# Shaping a nanobody against a mycobacterial nitroreductase

This site on a nitroreductase from Mycobacteriaceae offers a binder little large hydrophobic surface to grip. Small residues leave the backbone accessible along a helix end and neighbouring strands, with charged side chains close by. Any polar group that a nanobody covers here needs a partner to make up for the water it loses.

Target sequence: MLTDTPLIRGVVRRFNKHALNPAMMHLAGRRHWYAAVMRHTGRRSGRHYATPVVADRVANGFIVPLPYGTDVDWLRNVQASGAAAVSVGGHTYDVVEPEIIDAATAGPQLSPRRRRVFQAFGIKRFVKLKMDRS

Starting nanobody (VHH): EVQLVESGGGVVQPGGSLRLSCAASGFTNDNSTMYWYRQAAGIERELIARIMSINNLYYVDSVKGRFTISRDNSENTMYLQMNSLRAEDTGLYYCAKKTSGVKTFLSYIWGQGTLVTVSS

Predicted complex (target, then binder):
């Protein structure tokens, strides 16, 4: 039995890349302070996608840490469209105007506890998204 | 109800220019984000430009420096100035508008498209 082959790892990686199962997506939107769902529109397809993220509510929107840097598909989609939706705490919020910010800019907007957590993980970049108050 | 109507498509030589227009009909003059997509034969639509405000623009790399998106809110019209056109720019060009009335998901209104053909 050879279950640790490269093919099996490739299948697991592909599954995680395309979608999380619906139960995890629901739980991610309900976990209130370190898991949310970023809903975004594809650049090439116009299709809607949902990606688990950490999203912290701030005065005029959300701050989302970028532990894998700025070269990730969901962020490219959000920057291209200029809009997204954040599902967290059982609510969904329309957000606009993504802005890449550094830790020095993000930190003062976060609670002290959240700031310390992101510092401990070495998070250098964040995206700030403004609430679409239409 | 908001409807979008594209115009300005046509046949043009390589290196030529066209200006597309997207007129929004309806009574709401909101400043919501507007988009240009294009679709070549046999390919999915591709986002090529987006305008949120005069200082918040997006272009896909293949059109940067050649295409310019703009909007005239007094006329409720978005434009796409296309310069230095190439054969690969041939396709059906759609405008789209993000609606602000959907509270739980992003929603778009689409036009019907205007055809651009770049041929020698």
């Amino acid at each position: 039995m050879l279950t640790d082959t490269p093919l099996i790892r490739g299948v697991v990686r592909r599954f995680n890349k395309h979608a999380l199962n619906p139960a995890m997506m629901h739980l991610a939107g309900r976990r209130h302070w370190y898991a949310a769902v970023m809903r975004h529109t594809g650049r090439r397809s116009g299709r809607h996608y949902a990606t688990p993220v950490v999203a912290d509510r701030v005065a005029n929107g959300f701050i989302v840490p970028l532990p894998y840097g700025t070269d990730v598909d969901w962020l490219r989609n959000v920057q291209a469209s200029g809009a997204a939706a954040v599902s967290v705490g059982g609510h969904t919020y329309d957000v606009v105007e993504p802005e890449i910010i550094d830790a020095a800019t993000a930190g003062p907007q976060l609670s002290p506890r959240r700031r310390r957590v992101f510092q401990a993980f070495g998070i250098k970049r964040f995206v700030k998204l403004k609430m679409d108050r239409s | 109800e908001v409807q979008l109507v594209e115009s300005g498509g046509g046949v043009v030589q390589p290196g030529g220019s066209l200006r597309l227009s997207c007129a929004a009909s309806g009574f709401t003059n909101d400043n919501s984000t507007m988009y240009w997509y294009r679709q070549a034969a046999g390919i999915e639509r591709e986002l090529i430009a987006r305008i949120m405000s005069i200082n918040n623009l997006y272009y896909v790399d293949s059109v940067k420096g050649r295409f310019t998106i703009s909007r005239d809110n007094s006329e409720n019209t978005m434009y796409l100035q296309m310069n230095s056109l190439r054969a690969e720019d041939t396709g059906l060009y759609y405008c789209a508008k993000k609606t602000s009335g959907v509270k739980t998901f992003l929603s778009y209104i689409w036009g019907q498209g205007t055809l651009v053909t770049v041929s020698s």

Every structure and every verdict on binding below comes from computation, none from measurement. Numbering runs sequentially along each chain, without an antibody scheme. Each candidate makes one replacement in the parent, the best nanobody so far.

## 1. p.Tyr35Trp

With p.Tyr35Trp in CDR1, predicted affinity decreases, and the parent stays. The binder's Tyr35 rests against target Ser81 and hydrogen-bonds to its backbone. Tryptophan is bulkier and lacks the hydroxyl, a plausible cause, although the candidate has no reliable pose to confirm it.

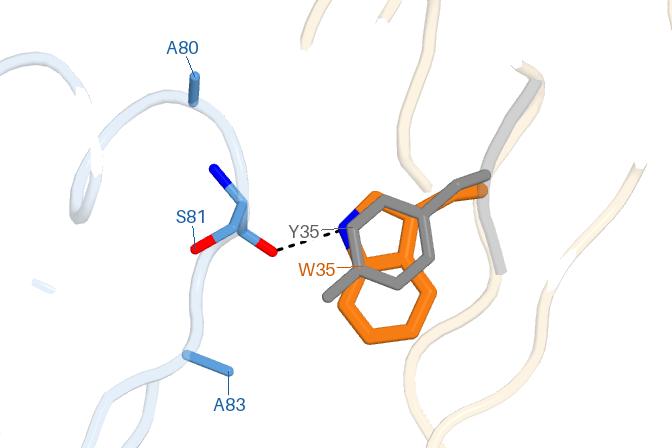
The p.Tyr35Trp site, with the old side chain gray, the new one orange, and target Ala80, Ser81 and Ala83 blue. Only one of the repeated predictions is pictured each time, with dashes for its possible hydrogen bonds; some don't hold up in repeat predictions, and the text doesn't count them.

## 2. p.Ser100Ile

The CDR3 replacement p.Ser100Ile comes out behind in the prediction and is dropped. The serine only grazes target Ser134, and the new complex cannot be placed with confidence, so contacts leave the loss unexplained.

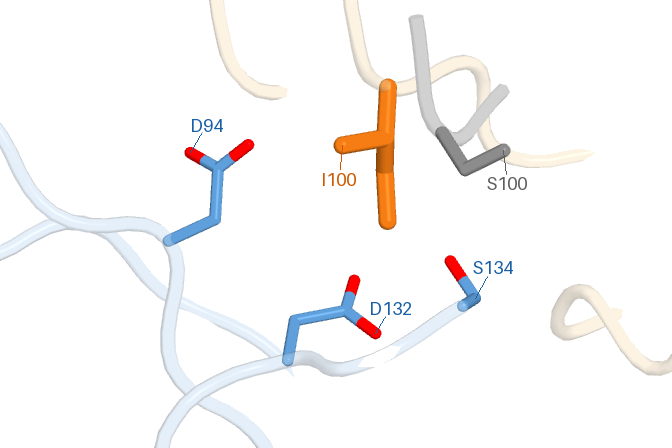
The p.Ser100Ile site with target Asp94, Asp132 and Ser134.

## 3. p.Arg50Tyr

Computed binding goes down sharply with p.Arg50Tyr in CDR2, so arginine stays. It lies against target Ser81 and hydrogen-bonds to the backbone of Gln79 and Ala80. Carbonyls exposed at a helix end suit a guanidinium group, whose charge and multiple donors tyrosine probably cannot replace. The candidate's own pose is uncertain.

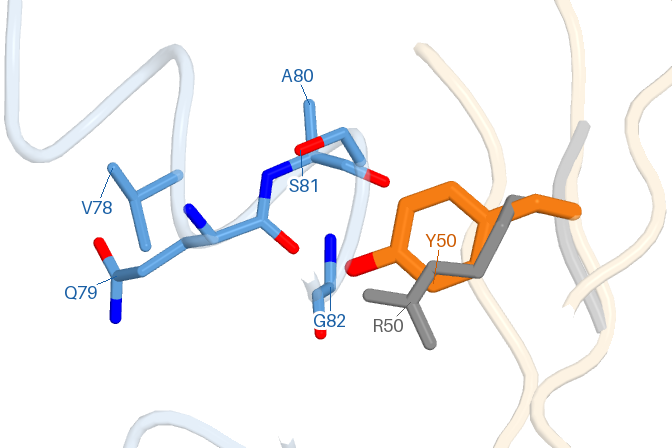
The p.Arg50Tyr variant laid onto the parent's pose, beside target Val78 through Gly82.

## 4. p.Arg50Ser

Predicted affinity is lower with p.Arg50Ser, which is discarded. No dependable pose emerges, but serine is presumably too short to reach the target backbone that arginine engages.

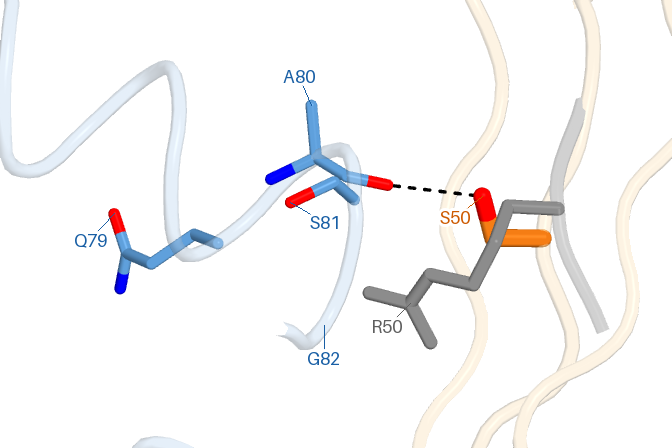
The p.Arg50Ser site with target Gln79 through Gly82.

## 5. p.Ser100Arg

With p.Ser100Arg, predicted affinity increases, and this candidate becomes the parent. Arginine, like serine, merely brushes target Ser134. Attraction to the target's nearby Asp94 and Asp132 is conceivable, but no new contact accounts for the gain.

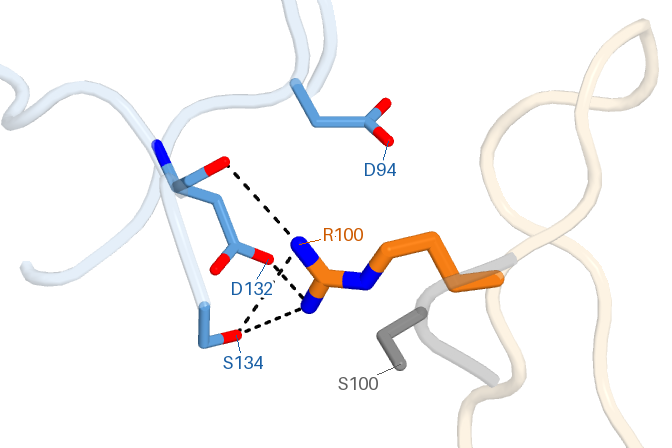
The p.Ser100Arg site with target Asp94, Asp132 and Ser134.

## 6. p.Arg50Gly

The p.Arg50Gly candidate comes out far behind in the prediction and is set aside. Its placement is unreliable, but glycine has no side chain to bond with the target's helix end, and it may also loosen the binder's own strand.

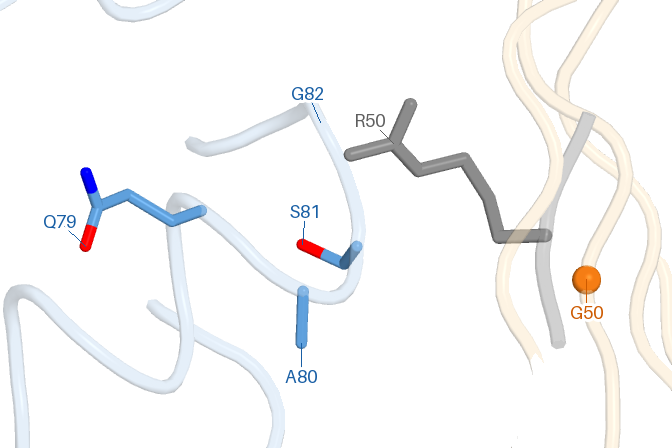
The p.Arg50Gly site with target Gln79 through Gly82.

## 7. p.Thr33Ile

Computed binding goes up with p.Thr33Ile in CDR1, which is carried forward. Threonine hardly reaches target Ser81, whereas isoleucine settles against target Val96. The replacement keeps the β-branch and trades a hydroxyl for more hydrocarbon, which likely suits this nonpolar spot.

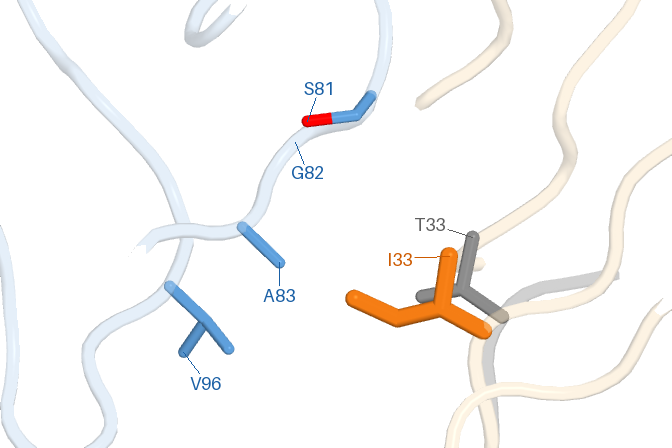
The p.Thr33Ile site with target Ser81, Gly82, Ala83 and Val96.

## 8. p.Arg50Tyr

On the parent carrying Ile33 and Arg100, p.Arg50Tyr gives much lower predicted affinity and is rejected. The pose is again unresolved. Those earlier gains apparently cannot cover for arginine's bonds to the backbone of target Gln79 and Ala80.

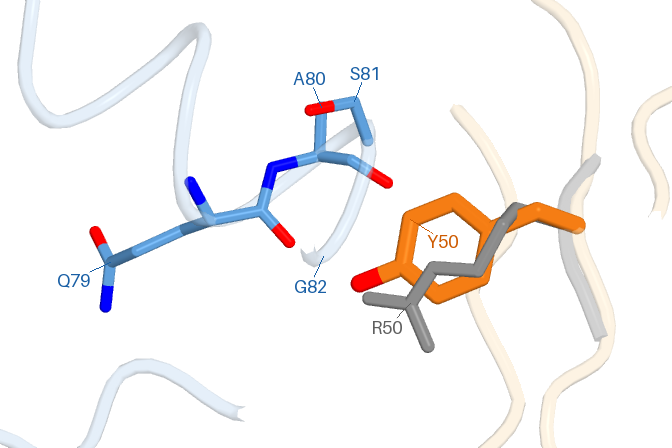
The p.Arg50Tyr variant superposed on the parent's pose, with target Gln79 through Gly82.

## 9. p.Arg50Leu

Predicted affinity decreases steeply with p.Arg50Leu, and the parent stands. Leucine offers bulk but no side-chain donors, so it might cover the target's carbonyls without satisfying them. With no trustworthy pose, that remains an inference.

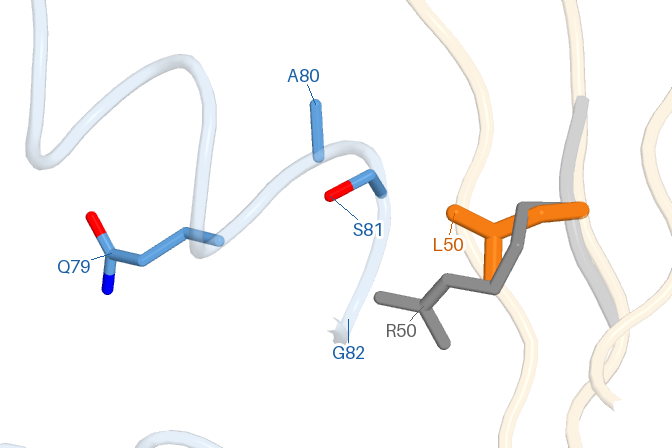
The p.Arg50Leu variant laid onto the parent's pose, with target Gln79 through Gly82.

## 10. p.Gly101Lys

The CDR3 replacement p.Gly101Lys comes out about level in the prediction and is not kept. Glycine skims target Asp94, yet lysine finds no lasting partner despite its complementary charge. The binder's Arg100 now leans on target Asp132 and hydrogen-bonds to its backbone, without evident net benefit.

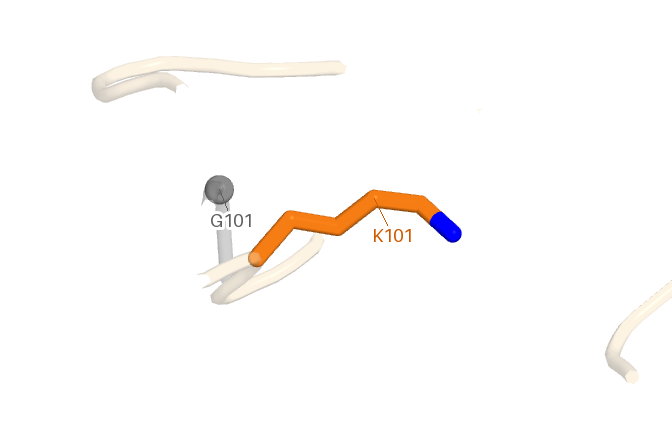
The p.Gly101Lys site, with no target residue close enough to draw.

## 11. p.Gly101Ser

Predicted affinity is higher with p.Gly101Ser, which joins the parent. Where glycine made only glancing contact, serine hydrogen-bonds to target Asp94 through both backbone and side chain. A short hydroxyl beside a backbone amide is well suited to holding a carboxylate.

The surrounding loop adjusts too. Binder Thr104 gains packing and a backbone hydrogen bond with target Arg39, binder Leu106 exchanges target Ala83 for Ala85, and binder Lys98 gives up its salt bridge to target Asp132. Some of the gain may come from this reseating.

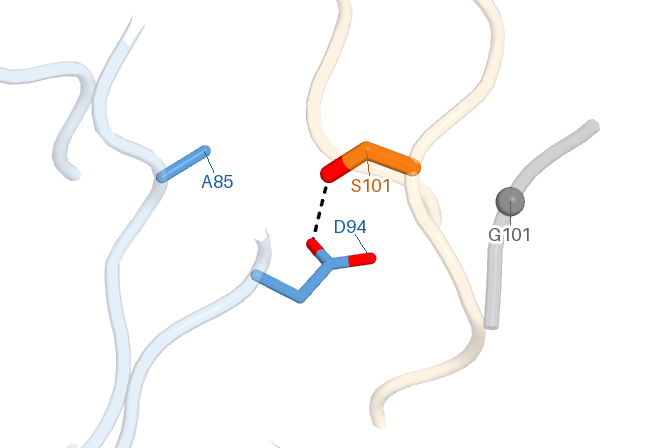
The p.Gly101Ser site with target Ala85 and Asp94.

## 12. p.Leu106Gly

With p.Leu106Gly in CDR3, computed binding goes down heavily, so leucine stays. It nestles among target Arg39, His40, His48, Ala84 and Ala85, while glycine scarcely meets His48. Binder Ser101 also loses its side-chain bond to target Asp94, and some framework contacts with target Arg43 and Ser45 disappear.

Binder Phe105 picks up target Arg39 and His40, and binder Lys98 regains target Asp132, but these do not compensate. The leucine probably anchors the loop.

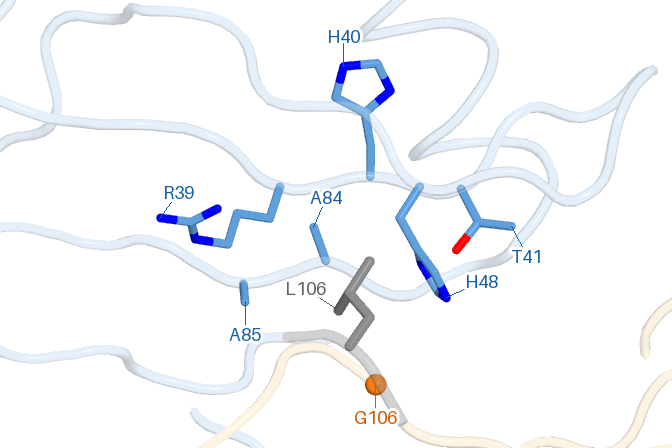
The p.Leu106Gly site with target Arg39, His40, His48, Ala84 and Ala85.

## 13. p.Met52Val

Predicted affinity is essentially unchanged by p.Met52Val in CDR2, and the parent is retained. Methionine lies across target Gly82 and Glu97, while the shorter valine holds no steady contact. Binder Ile33 and Leu106 also lose target Val96 and Ala85, respectively. These contacts seem dispensable here, which cautions against crediting Val96 alone for the isoleucine's earlier gain.

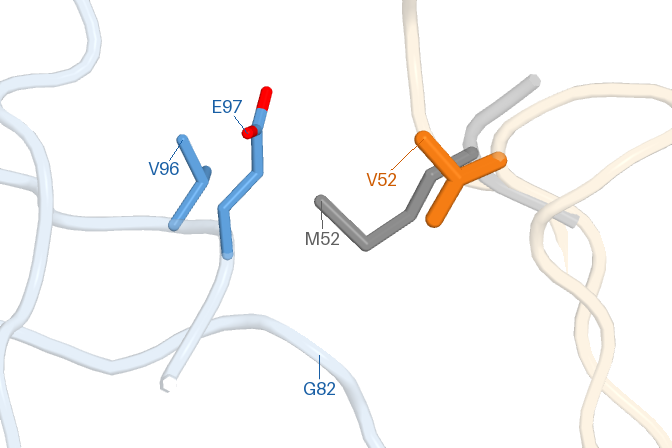
The p.Met52Val site with target Gly82, Val96 and Glu97.

## 14. p.Ser101Tyr

The p.Ser101Tyr candidate comes out far behind in the prediction and is dropped. Tyrosine keeps the backbone bond to target Asp94 and adds packing against target Arg39, Ala85 and Thr92, but serine's side-chain bond is gone. Binder Lys98 switches its salt bridge from target Asp94 to Asp132, binder Thr104 loses its bond to target Arg39, and binder Ile33 leaves target Val96. The ring seems to gain surface at the expense of a polar network.

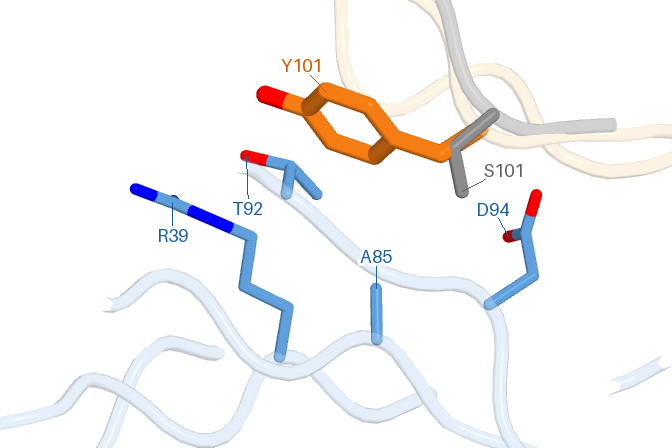
The p.Ser101Tyr site with target Arg39, Ala85, Thr92 and Asp94.

## 15. p.Tyr58Thr

Predicted affinity is much lower with p.Tyr58Thr in CDR2, so tyrosine remains. It covers target Ala80, whereas threonine makes no persistent contact, and target Gly82 passes from binder Met52 to binder Arg50. These modest changes only partly explain so large a loss. Perhaps the ring also shelters the hydrogen bonds at the helix end.

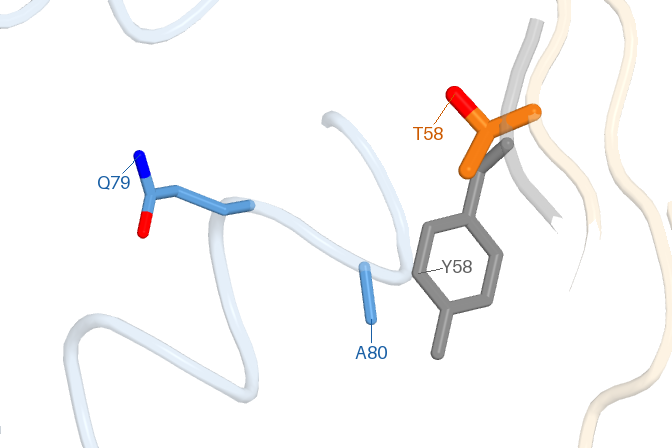
The p.Tyr58Thr site with target Gln79 and Ala80.

## 16. p.Leu106Asp

With p.Leu106Asp, predicted affinity decreases greatly, and the candidate is discarded. Leucine's packing dwindles to a faint touch on target His48, and aspartate forms no salt bridge with target Arg39. Binder Thr104 and Ile33 lose target Arg39 and Val96, respectively, and new packing by binder Tyr37 and Phe105 brings no rescue. Despite its basic neighbours, this patch appears to need nonpolar bulk.

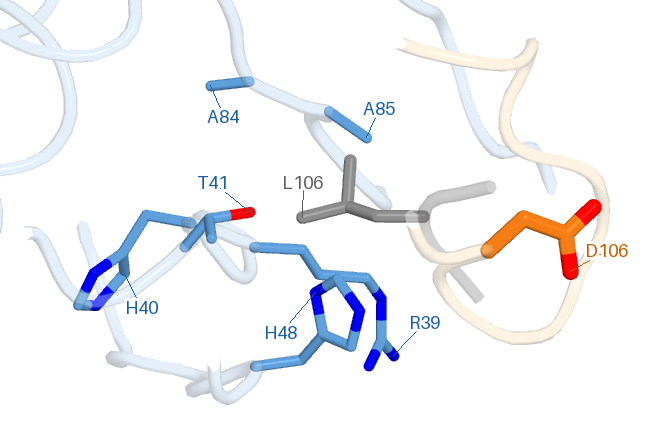
The p.Leu106Asp site with target Arg39, His40, His48, Ala84 and Ala85.

## 17. p.Arg50Tyr

In the parent that now includes Ser101, p.Arg50Tyr sends computed binding far down and is not adopted. Here arginine bonds to the backbone of target Gln79, Ala80 and Ser81. Tyrosine keeps only the Gln79 bond while lying against Ala80, Ser81 and Gly82.

Binder Leu47 also loses its backbone pairing with target Arg43 and its packing on Arg43 and Ala80, although binder Ile33 and Leu106 gain target Gly82 and Thr41, respectively. Extra packing again seems a poor trade for hydrogen bonds.

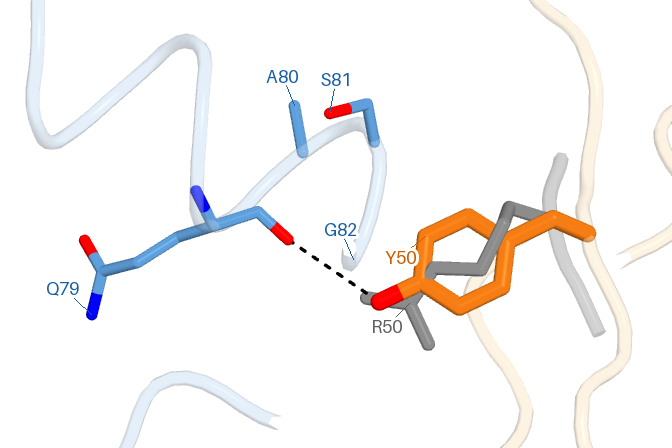
The p.Arg50Tyr site with target Gln79 through Gly82.

## 18. p.Asn56Ser

Computed binding holds about steady with p.Asn56Ser in CDR2, and the parent stays. Asparagine only skirts target Glu97, serine has no stable partner, and binder Met52 slips off target Gly82. The position looks peripheral.

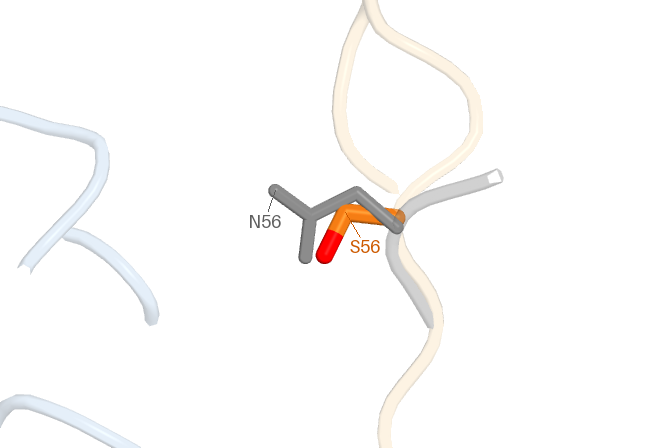
The p.Asn56Ser site with the parent laid onto the new pose and no target residue near enough to draw.

## The resulting nanobody

The best design combines p.Thr33Ile, p.Ser100Arg and p.Gly101Ser. It comes out far ahead of the start in the prediction, with a confidently modelled interface.

Final sequence: EVQLVESGGGVVQPGGSLRLSCAASGFTNDNSIMYWYRQAAGIERELIARIMSINNLYYVDSVKGRFTISRDNSENTMYLQMNSLRAEDTGLYYCAKKTRSVKTFLSYIWGQGTLVTVSS

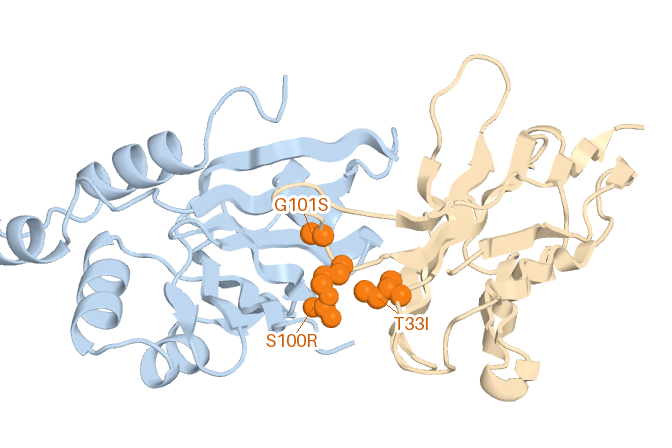
The whole final complex, with the target pale blue, the binder pale orange and side chains that differ from the start as orange spheres.

## What this target wants from a binder

At the target's helix end, Gln79 to Ser81, the predictions favor binder Arg50 donating hydrogen bonds to the backbone, flanked by Tyr35 and Tyr58. Along the strands, they favor nonpolar bulk at binder position 106, a small hydroxyl at 101 facing target Asp94, and isoleucine at 33 near target Val96. Arginine is preferred at binder position 100 for unclear reasons, while 52 and 56 tolerate the smaller residues tried. Framework Glu44, Arg45 and Leu47 engage the target around Arg43 to Arg47, but their importance is untested.

The predictions argue against replacing the binder's Arg50, enlarging Tyr35, removing the Tyr58 ring, putting an aromatic residue at 101, or exchanging Leu106 for glycine or an acid. They favor added packing only where the existing hydrogen bonds survive.